# Designing a minibinder against an HTH asnC-type domain-containing protein

Target, an HTH asnC-type domain-containing protein from Bacteroidota: MDTLDKTDLQILRTLQENARLTTKELAARVSLSSTPVFERLKRLESGGYIKKYIAVLDAEKLNQGFVVFCSVKLRRLNRDIAAEFTRMIQGIPEVTECYNISGSYDYLLKIHAPNMKYYQEFILNVLGTIDSLGSLESTFVMDEVKHEYGIHI

Starting minibinder: GEEEREREVLEMITFSLVSNYMFKGGLSEEEIYEKIYERLKKSGRKFNRQQLKEFVREFFRLFKQ

In silico complex, binder last:
């Protein structure tokens, strides 16, 4: 609803780098006093430009560094089958991202696991039990060359 | 080393392809092996043929249990 100005964008850029800044520290960075920065933050949050604050975790250190992108083709093109698949995916914590995609596959999943053996069991015991699956292709991440958490603004 | 990394890559590729064939169904272990072998040959990827056969057998049994 509101139009973003240059100061709003500077606040957003700064928060993408460090969201633990106090309002005072943020105000100093954008050359304002604390009150107008607080008011801008409130508007950016209520306006939905800032959806939430989360910590970015190191998956390797947490034994979750085995990353696989899994391409899924549903057995049939059916609205009920697609709804069932997406509902079941919501309940699978190993799947951190799921996208309906164009092309020869219907969905792309991002999966975090500790290792290959865990992933094999996950395919068999979790994804393999989803009746709507027609085919599946695993693409293993060998190295994370670039992974930016912010967006360019 | 390089040999261990090549083995790991072969394992990953083979698991991906065997699992894909097993979801579709209808192929024997030998048929899956032949299809994967031909696919890897066409790709020009270096691989150990005996290791491939062992991985295909292992993963086929895993999905057949």
């Amino acid at each position: 609803m509101d139009t973003l100005d240059k100061t709003d964008l500077q606040i957003l850029r700064t928060l993408q780098e460090n969201a633990r800044l106090t309002t005072k520290e943020l105000a100093a960075r954008v050359s304002l006093s604390s009150t107008p920065v607080f008011e801008r933050l409130k508007r950016l949050e209520s306006g939905g430009y800032i959806k939430k604050y989360i910590a970015v975790l190191d998956a390797e250190k947490l034994n979750q560094g085995f990353v696989v992108f899994c391409s899924v083709k549903l057995r049939r093109l059916n609205r009920d089958i697609a709804a069932e698949f997406t509902r079941m995916i919501q309940g699978i914590p190993e799947v951190t991202e799921c996208y309906n995609i164009s092309g020869s596959y219907d969905y792309l999943l991002k999966i975090h696991a500790p290792n290959m053996k865990y992933y094999q069991e996950f395919i068999l015991n979790v994804l393999g039990t989803i009746d709507s699956l027609g085919s599946l292709e695993s693409t293993f991440v060998m190295d994370e060359v670039k992974h930016e958490y912010g967006i360019h603004i | 080393g390089e040999e261990e990394r090549e083995r790991e890559v072969l394992e990953m590729i083979t698991f991906s392809l065997v699992s894909n064939y097993m979801f579709k169904g209808g192929l024997s272990e030998e048929e899956i092996y032949e299809k994967i072998y031909e696919r890897l040959k066409k790709s020009g990827r270096k691989f150990n043929r005996q290791q491939l056969k062992e991985f295909v057998r292992e993963f086929f049994r895993l999905f057949k249990q």

All structures and binding effects described here were computed, not measured.

## The nonpolar faces of binder helices 1 and 3

The first variant changed V to G at position 9, E to N at position 11 and F to L at position 63. V9 and E11, in helix 1, had grazed target M142 and rested against target M116, respectively; F63, in helix 3, had lain against target I123 and L124. This variant was predicted to bind much worse than the starting design, which remained the baseline. No reliable pose emerged. Glycine can destabilize a helix and leucine covers less surface than phenylalanine, but the effects could not be separated.

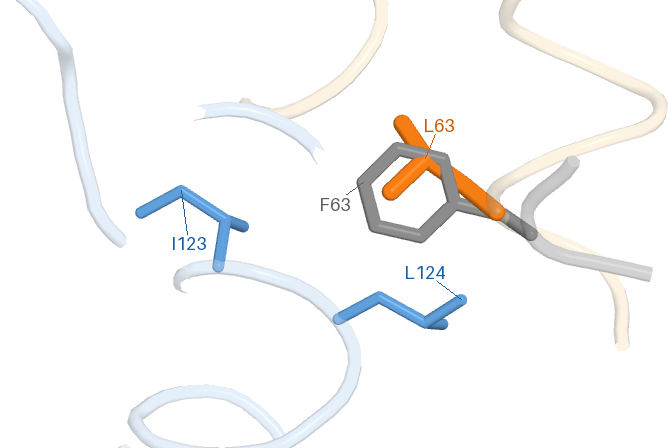
F to L at position 63 beside target I123 and L124, with the old side chain gray, the new one orange and target residues blue. Each close-up shows one of several predicted models, with close polar atoms joined by dashes; the text goes by what most predictions agree on, which may be fewer bonds.

The next edit was F to M at position 15, where the helix 1 ring had nestled among M116, Y119, Q120 and I123 of a target helix. Following this edit, the binder was expected to bind far less tightly, and it could not be placed with confidence. Methionine is also nonpolar, so this site may favor the shape of a flat, rigid ring.

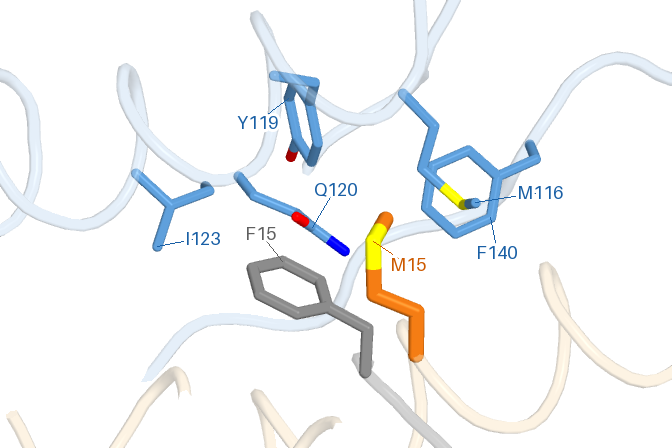
F to M at position 15, with target M116, Y119, Q120, I123 and F140.

One helical turn away came M to Y at position 12. The methionine had touched target F66, F140 and M142. The substitution was roughly neutral for predicted affinity and was not kept. Y12 retained those partners and reached target M116, while binder E11 lost it. Binder F15 and L62 also picked up target F140 and Q120, respectively. The patch evidently accommodated a ring without rewarding it.

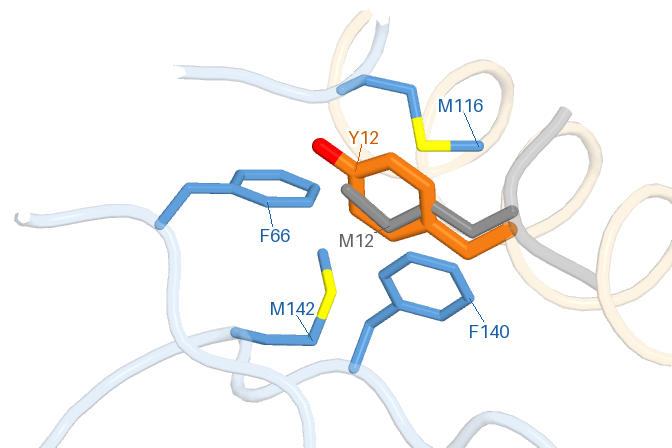
M to Y at position 12, with target F66, M116, F140 and M142.

Another variant combined E to T at position 11, F to H at position 59 and F to Y at position 63. The old residues had contacted the same target helix: E11 at M116, F59 at Q120, and F63 at I123 and L124. In summary, the prediction was a major setback, with no dependable pose. Both rings became more polar and threonine is a poor helix former, so several causes were plausible.

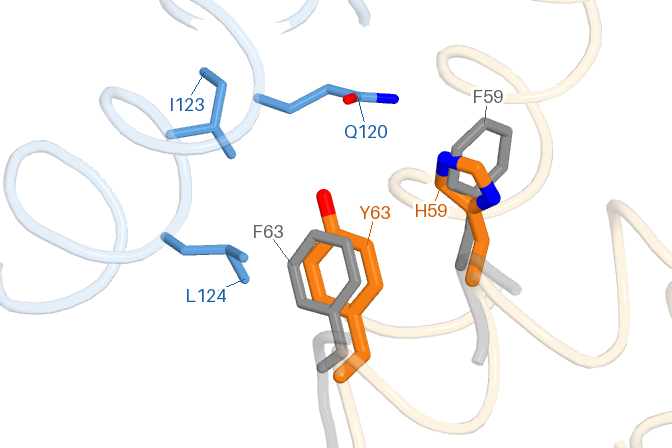
F to Y at position 63 and F to H at position 59, near target Q120, I123 and L124.

## Helix 1 along the target's strand

Three edits came together in helix 1: F to L at position 15, N to D at position 20 and F to H at position 23. F15 had occupied its site by target Y119, N20 had hydrogen-bonded to the backbone of target L136, and F23 had pressed against target I123, G128, L133 and L136. The computed outcome was a large loss of binding, and the arrangement of the complex was uncertain. Besides losing two phenylalanines, the variant may have placed a negative charge near target E137.

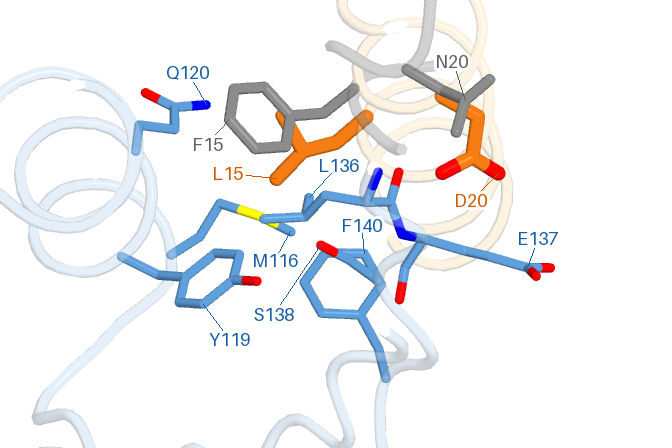
F to L at position 15 and N to D at position 20, with target residues including Y119, L136, E137 and F140.

The following variant carried M to I at position 12, S to G at position 19 and N to Q at position 20. M12 had sat by target F66, F140 and M142, S19 had brushed target L136, and N20 had bonded to that residue's backbone. The model flagged it as probably much looser than the baseline and gave no trustworthy pose. Isoleucine's branching, glycine's flexibility or glutamine's extra length could each have disturbed the fit.

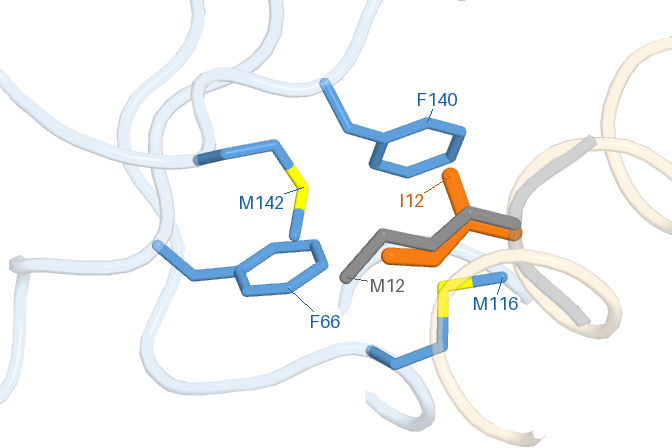
M to I at position 12, overlaid on the baseline pose beside target F66, M116, F140 and M142.

M to Y at position 12 then returned, alongside L to Y at position 17 and N to K at position 20. M12 had contacted the patch around target F140, L17 had no lasting target partner, and N20 had its backbone hydrogen bond. This variant was predicted to bind the target better and became the baseline, carrying all three edits forward.

K20 formed a salt bridge with target E137, Y12 again reached target M116, and Y17 made no persistent contact. Binder F15 extended to target F140 and binder F23 to target L127 and G134, while binder E11 left target M116. Since Y12 alone had been neutral, the gain probably required K20, Y17 or some combination of the edits.

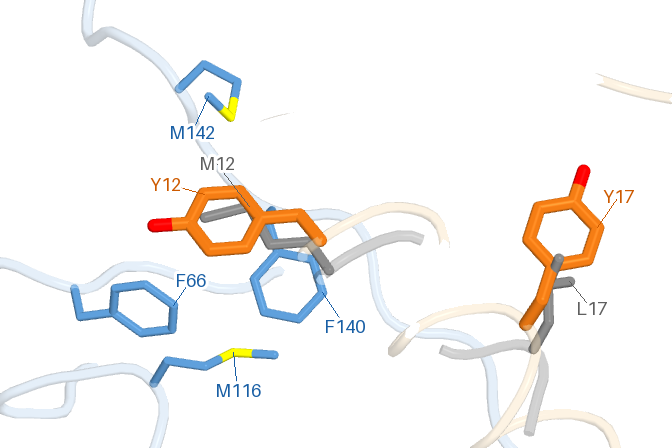
M to Y at position 12 and L to Y at position 17, with target F66, M116, F140 and M142.

Next came K to R at position 20, replacing the lysine paired with target E137. With this edit, the binder was expected to bind less tightly than the baseline. Arginine kept both the contact and the salt bridge, so the contacts did not explain the loss. Positive charge alone was apparently not enough here.

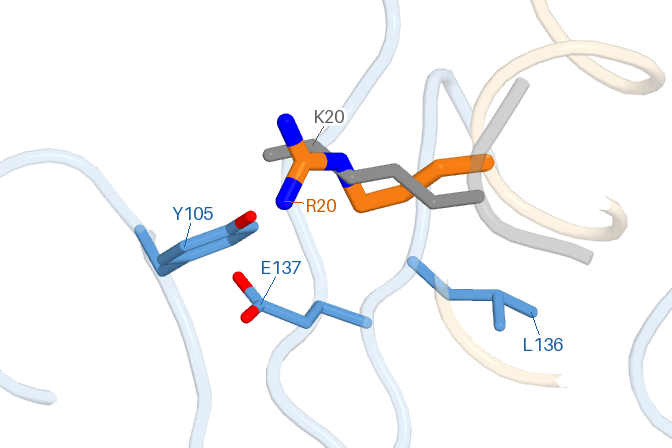
K to R at position 20, with target Y105, L136 and E137.

## Contacts with the target's helix and neighboring strand

F to L at position 63 was then tested alone, removing the ring that lay against target I123 and L124. The substitution reduced predicted affinity. Leucine only skimmed those residues. Although binder F59 settled against target Q120, binder F23 lost target L127 and G134, and binder K24 lost a hydrogen bond to the backbone of target I130. The smaller side chain seemingly covered this patch less well and let helix 1 shift too.

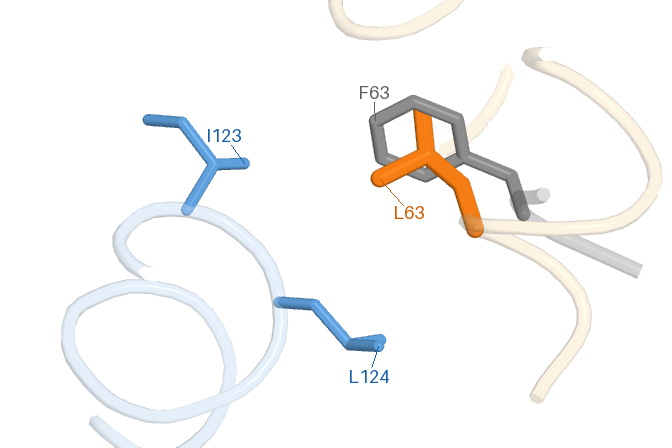
F to L at position 63, beside target I123 and L124.

A further variant changed R to I at position 5, S to M at position 16 and S to N at position 19. R5 had leaned on target M142, S16 had hydrogen-bonded to the backbone of target S138, and S19 had lightly touched target L136 and S138. The computed verdict was a severe setback, without a credible pose. Larger side chains may have crowded the target strand, and methionine lacks serine's hydroxyl, but no edit was isolated.

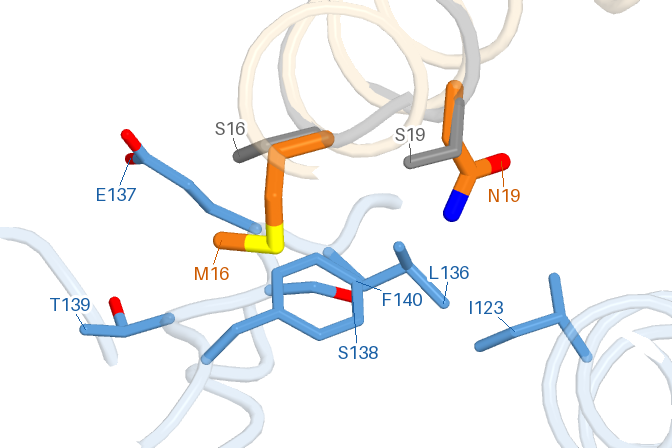
S to M at position 16 and S to N at position 19, overlaid on the baseline pose near target L136, E137, S138 and F140.

The next edits were K to G at position 20, F to M at position 23 and F to Y at position 63. K20 had paired with target E137, F23 had spread across the target from I123 to L136, and F63 had covered target I123 and L124. The predicted outcome was a steep loss of binding.

G20 lost the salt bridge and merely grazed target L136. M23 held target L133 through L136 but released I123, L127 and G128, and Y63 kept only L124. Binder F15 and K24 also lost target F140 and I130, respectively. With both rings' sites withdrawing from target I123, poorer nonpolar packing probably contributed.

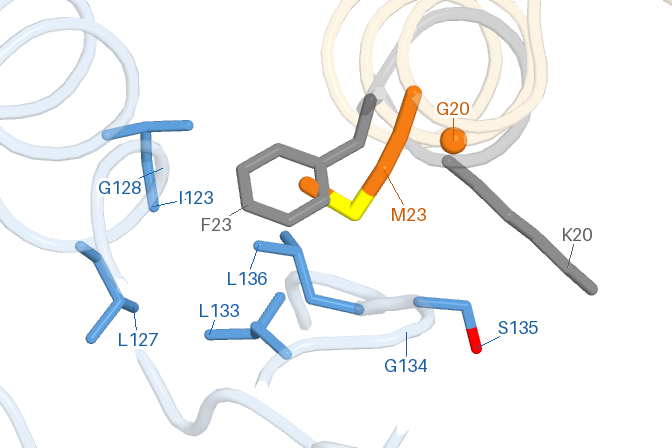
F to M at position 23 and K to G at position 20, with target residues including I123, L127, L133 and L136.

In helix 3, F to L at position 59 replaced a ring that only brushed target Q120 in this baseline. The variant was flagged as probably far looser. Leucine brushed Q120 too, so direct contact explained little. However, binder F23 lost target L127 and G134, and binder K24 lost its bond to target I130. F59 may have supported the binder's own fold and thereby positioned helix 1.

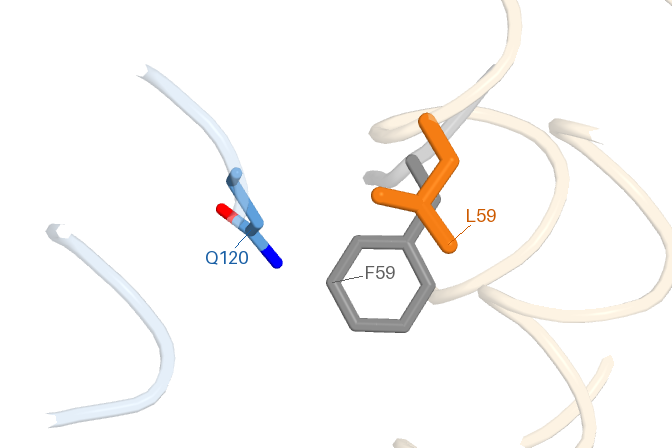
F to L at position 59, beside target Q120.

Another combination comprised F to V at position 15, S to M at position 16 and F to H at position 63. F15 had bridged the target helix and target F140, S16 had bonded to the backbone of target S138, and F63 had rested on target I123 and L124. This variant was predicted to bind much worse, and no convincing pose was found. Giving up two phenylalanines and a hydrogen-bonding hydroxyl together offered several possible explanations.

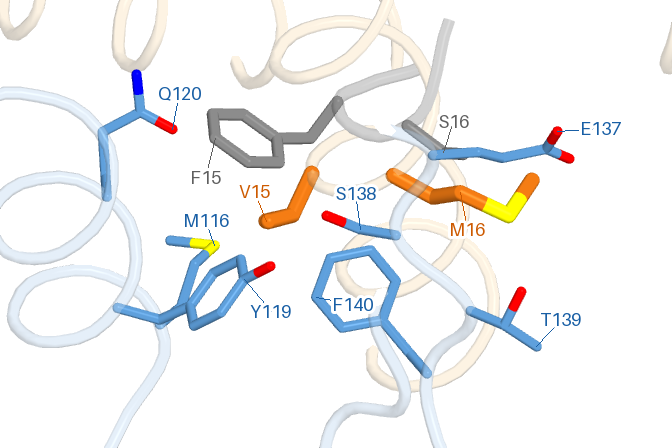
F to V at position 15 and S to M at position 16, with target residues including M116, Y119, S138 and F140.

## The edges of the interface and their neighbors

The edit K to R at position 24 altered a helix 1 residue that had hydrogen-bonded to the backbone of target I130 and L133. Afterward, the binder was expected to bind about as tightly as the baseline, and the edit was not kept. R24 preserved those bonds, added one to the backbone of target G128 and touched target G134, while binder F23 lost target S135. The added bond may have been worth little because water competes well at exposed sites.

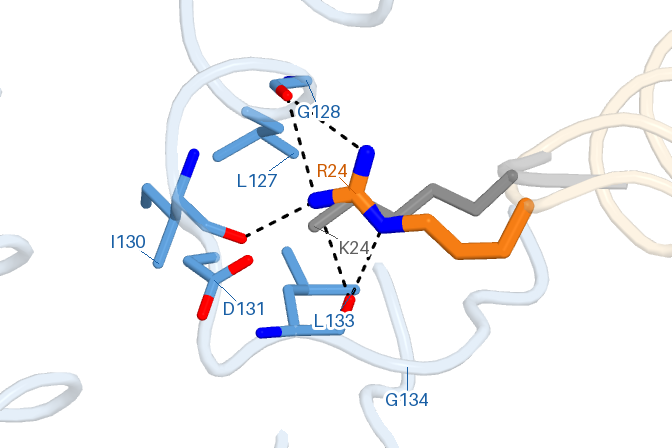
K to R at position 24, with target residues including G128, I130, L133 and G134.

In helix 3, L to T at position 62 replaced a side chain resting on target Q120. The substitution was about neutral for predicted affinity and was also left behind. Threonine maintained the contact, suggesting that this polar partner did not require a large hydrophobic neighbor.

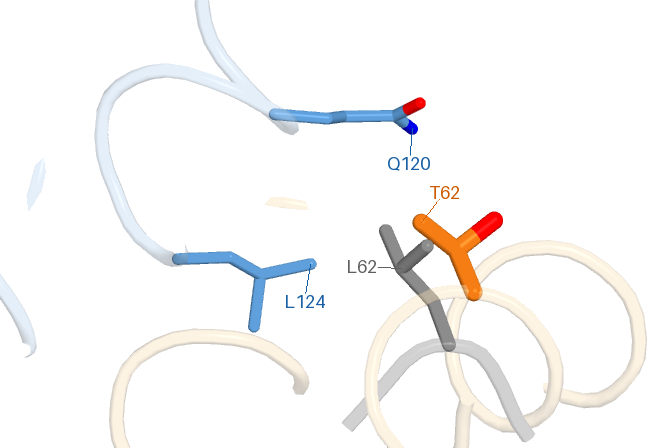
L to T at position 62, with target Q120 and L124.

The next variant joined E to Q at position 11, F to S at position 15 and L to A at position 62. E11 had skimmed target M116, F15 had filled the site between the target helix and target F140, and L62 had met target Q120. Overall, this was a predicted setback.

Q11 and A62 made no lasting contacts, and S15 kept only target M116 and F140. Binder S16 gained target F140, while binder F63 lost target L124. Reduced packing was a likely cause. The contacts did not explain why this variant suffered less than the one with methionine alone at position 15.

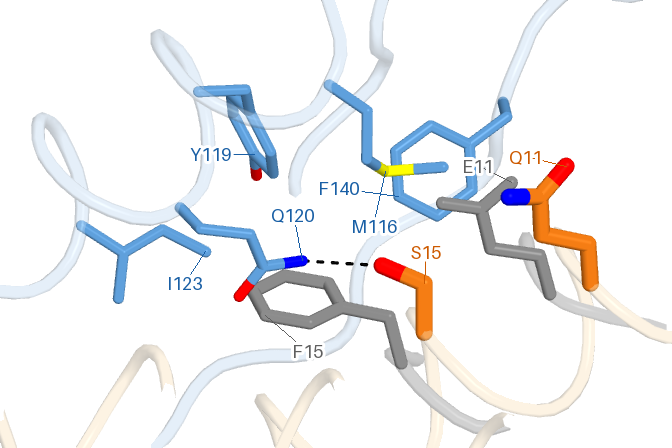
F to S at position 15 and E to Q at position 11, with target M116, Y119, Q120, I123 and F140.

Along helix 1, a variant combined S to A at position 19, K to Y at position 20 and K to R at position 24. S19 had grazed target L136 and S138, K20 had paired with target E137, and K24 had bonded to the backbone of target I130 and L133. The computed outcome was a large loss of binding, with no reliable pose. Since R24 alone had been neutral, suspicion fell on the bulky, uncharged Y20, the loss of the S19 hydroxyl, or the combination.

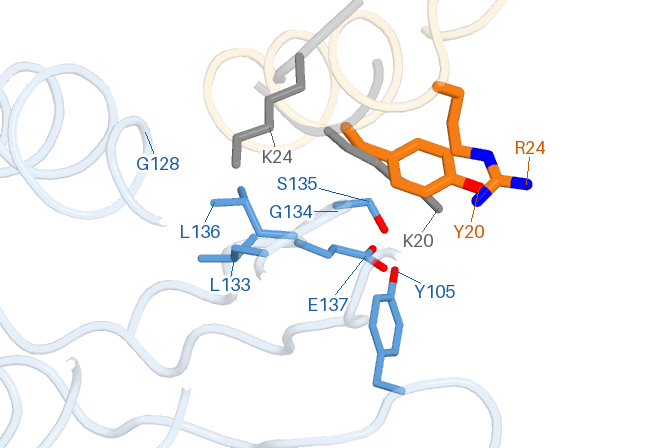
K to R at position 24 and K to Y at position 20, overlaid on the baseline pose near target residues including Y105, L133 and E137.

The edit K to E at position 24 reversed the charge of the residue bonded to the backbone of target I130 and L133. This variant was flagged as probably tighter and became the baseline. E24 gave up those bonds, instead touching and hydrogen-bonding to target S135. Binder K20 exchanged its salt bridge with target E137 for a hydrogen bond to target Y105, and binder F15 lost target F140. The rearranged polar contacts may have suited the target strand better, and the salt bridge was evidently dispensable in this setting.

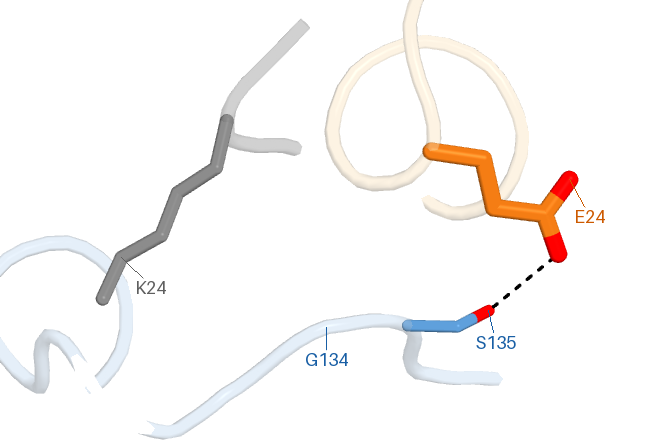
K to E at position 24 near target G134 and S135, with the old binder overlaid on the new pose.

## What the predictions favor at this target

The best design carried Y12, Y17, K20 and E24. It was predicted to bind far better than the starting design, with a confidently modelled interface.

Final minibinder: GEEEREREVLEYITFSYVSKYMFEGGLSEEEIYEKIYERLKKSGRKFNRQQLKEFVREFFRLFKQ

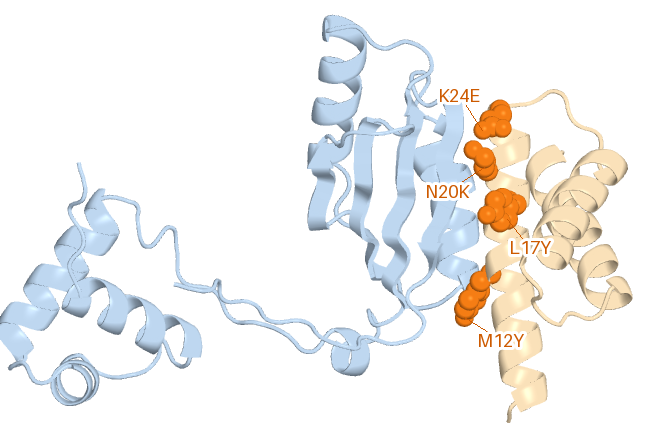
The whole final complex, with the target pale blue, the binder pale orange and side chains that differ from the start as orange spheres.

The predictions favored phenylalanines around target I123: binder F15 toward M116 and Y119, F23 toward L133 and L136, and F63 toward L124. Single edits supported this at positions 15 and 63, whereas position 23 was changed only in combinations. Binder F59 also mattered despite little direct contact. Position 12 accepted methionine or tyrosine against target F66, F140 and M142, and position 62 tolerated leucine or threonine.

Along the target strand, the favored binder used polar side chains: S16 at the backbone of target S138, E24 at target S135 and K20 reaching to target Y105 nearby. The predictions argued against replacing the phenylalanines or substituting arginine for K20. Less certainly, since the evidence came from combined edits, they disfavored glycine within helix 1 and bulkier residues at positions 16 and 19.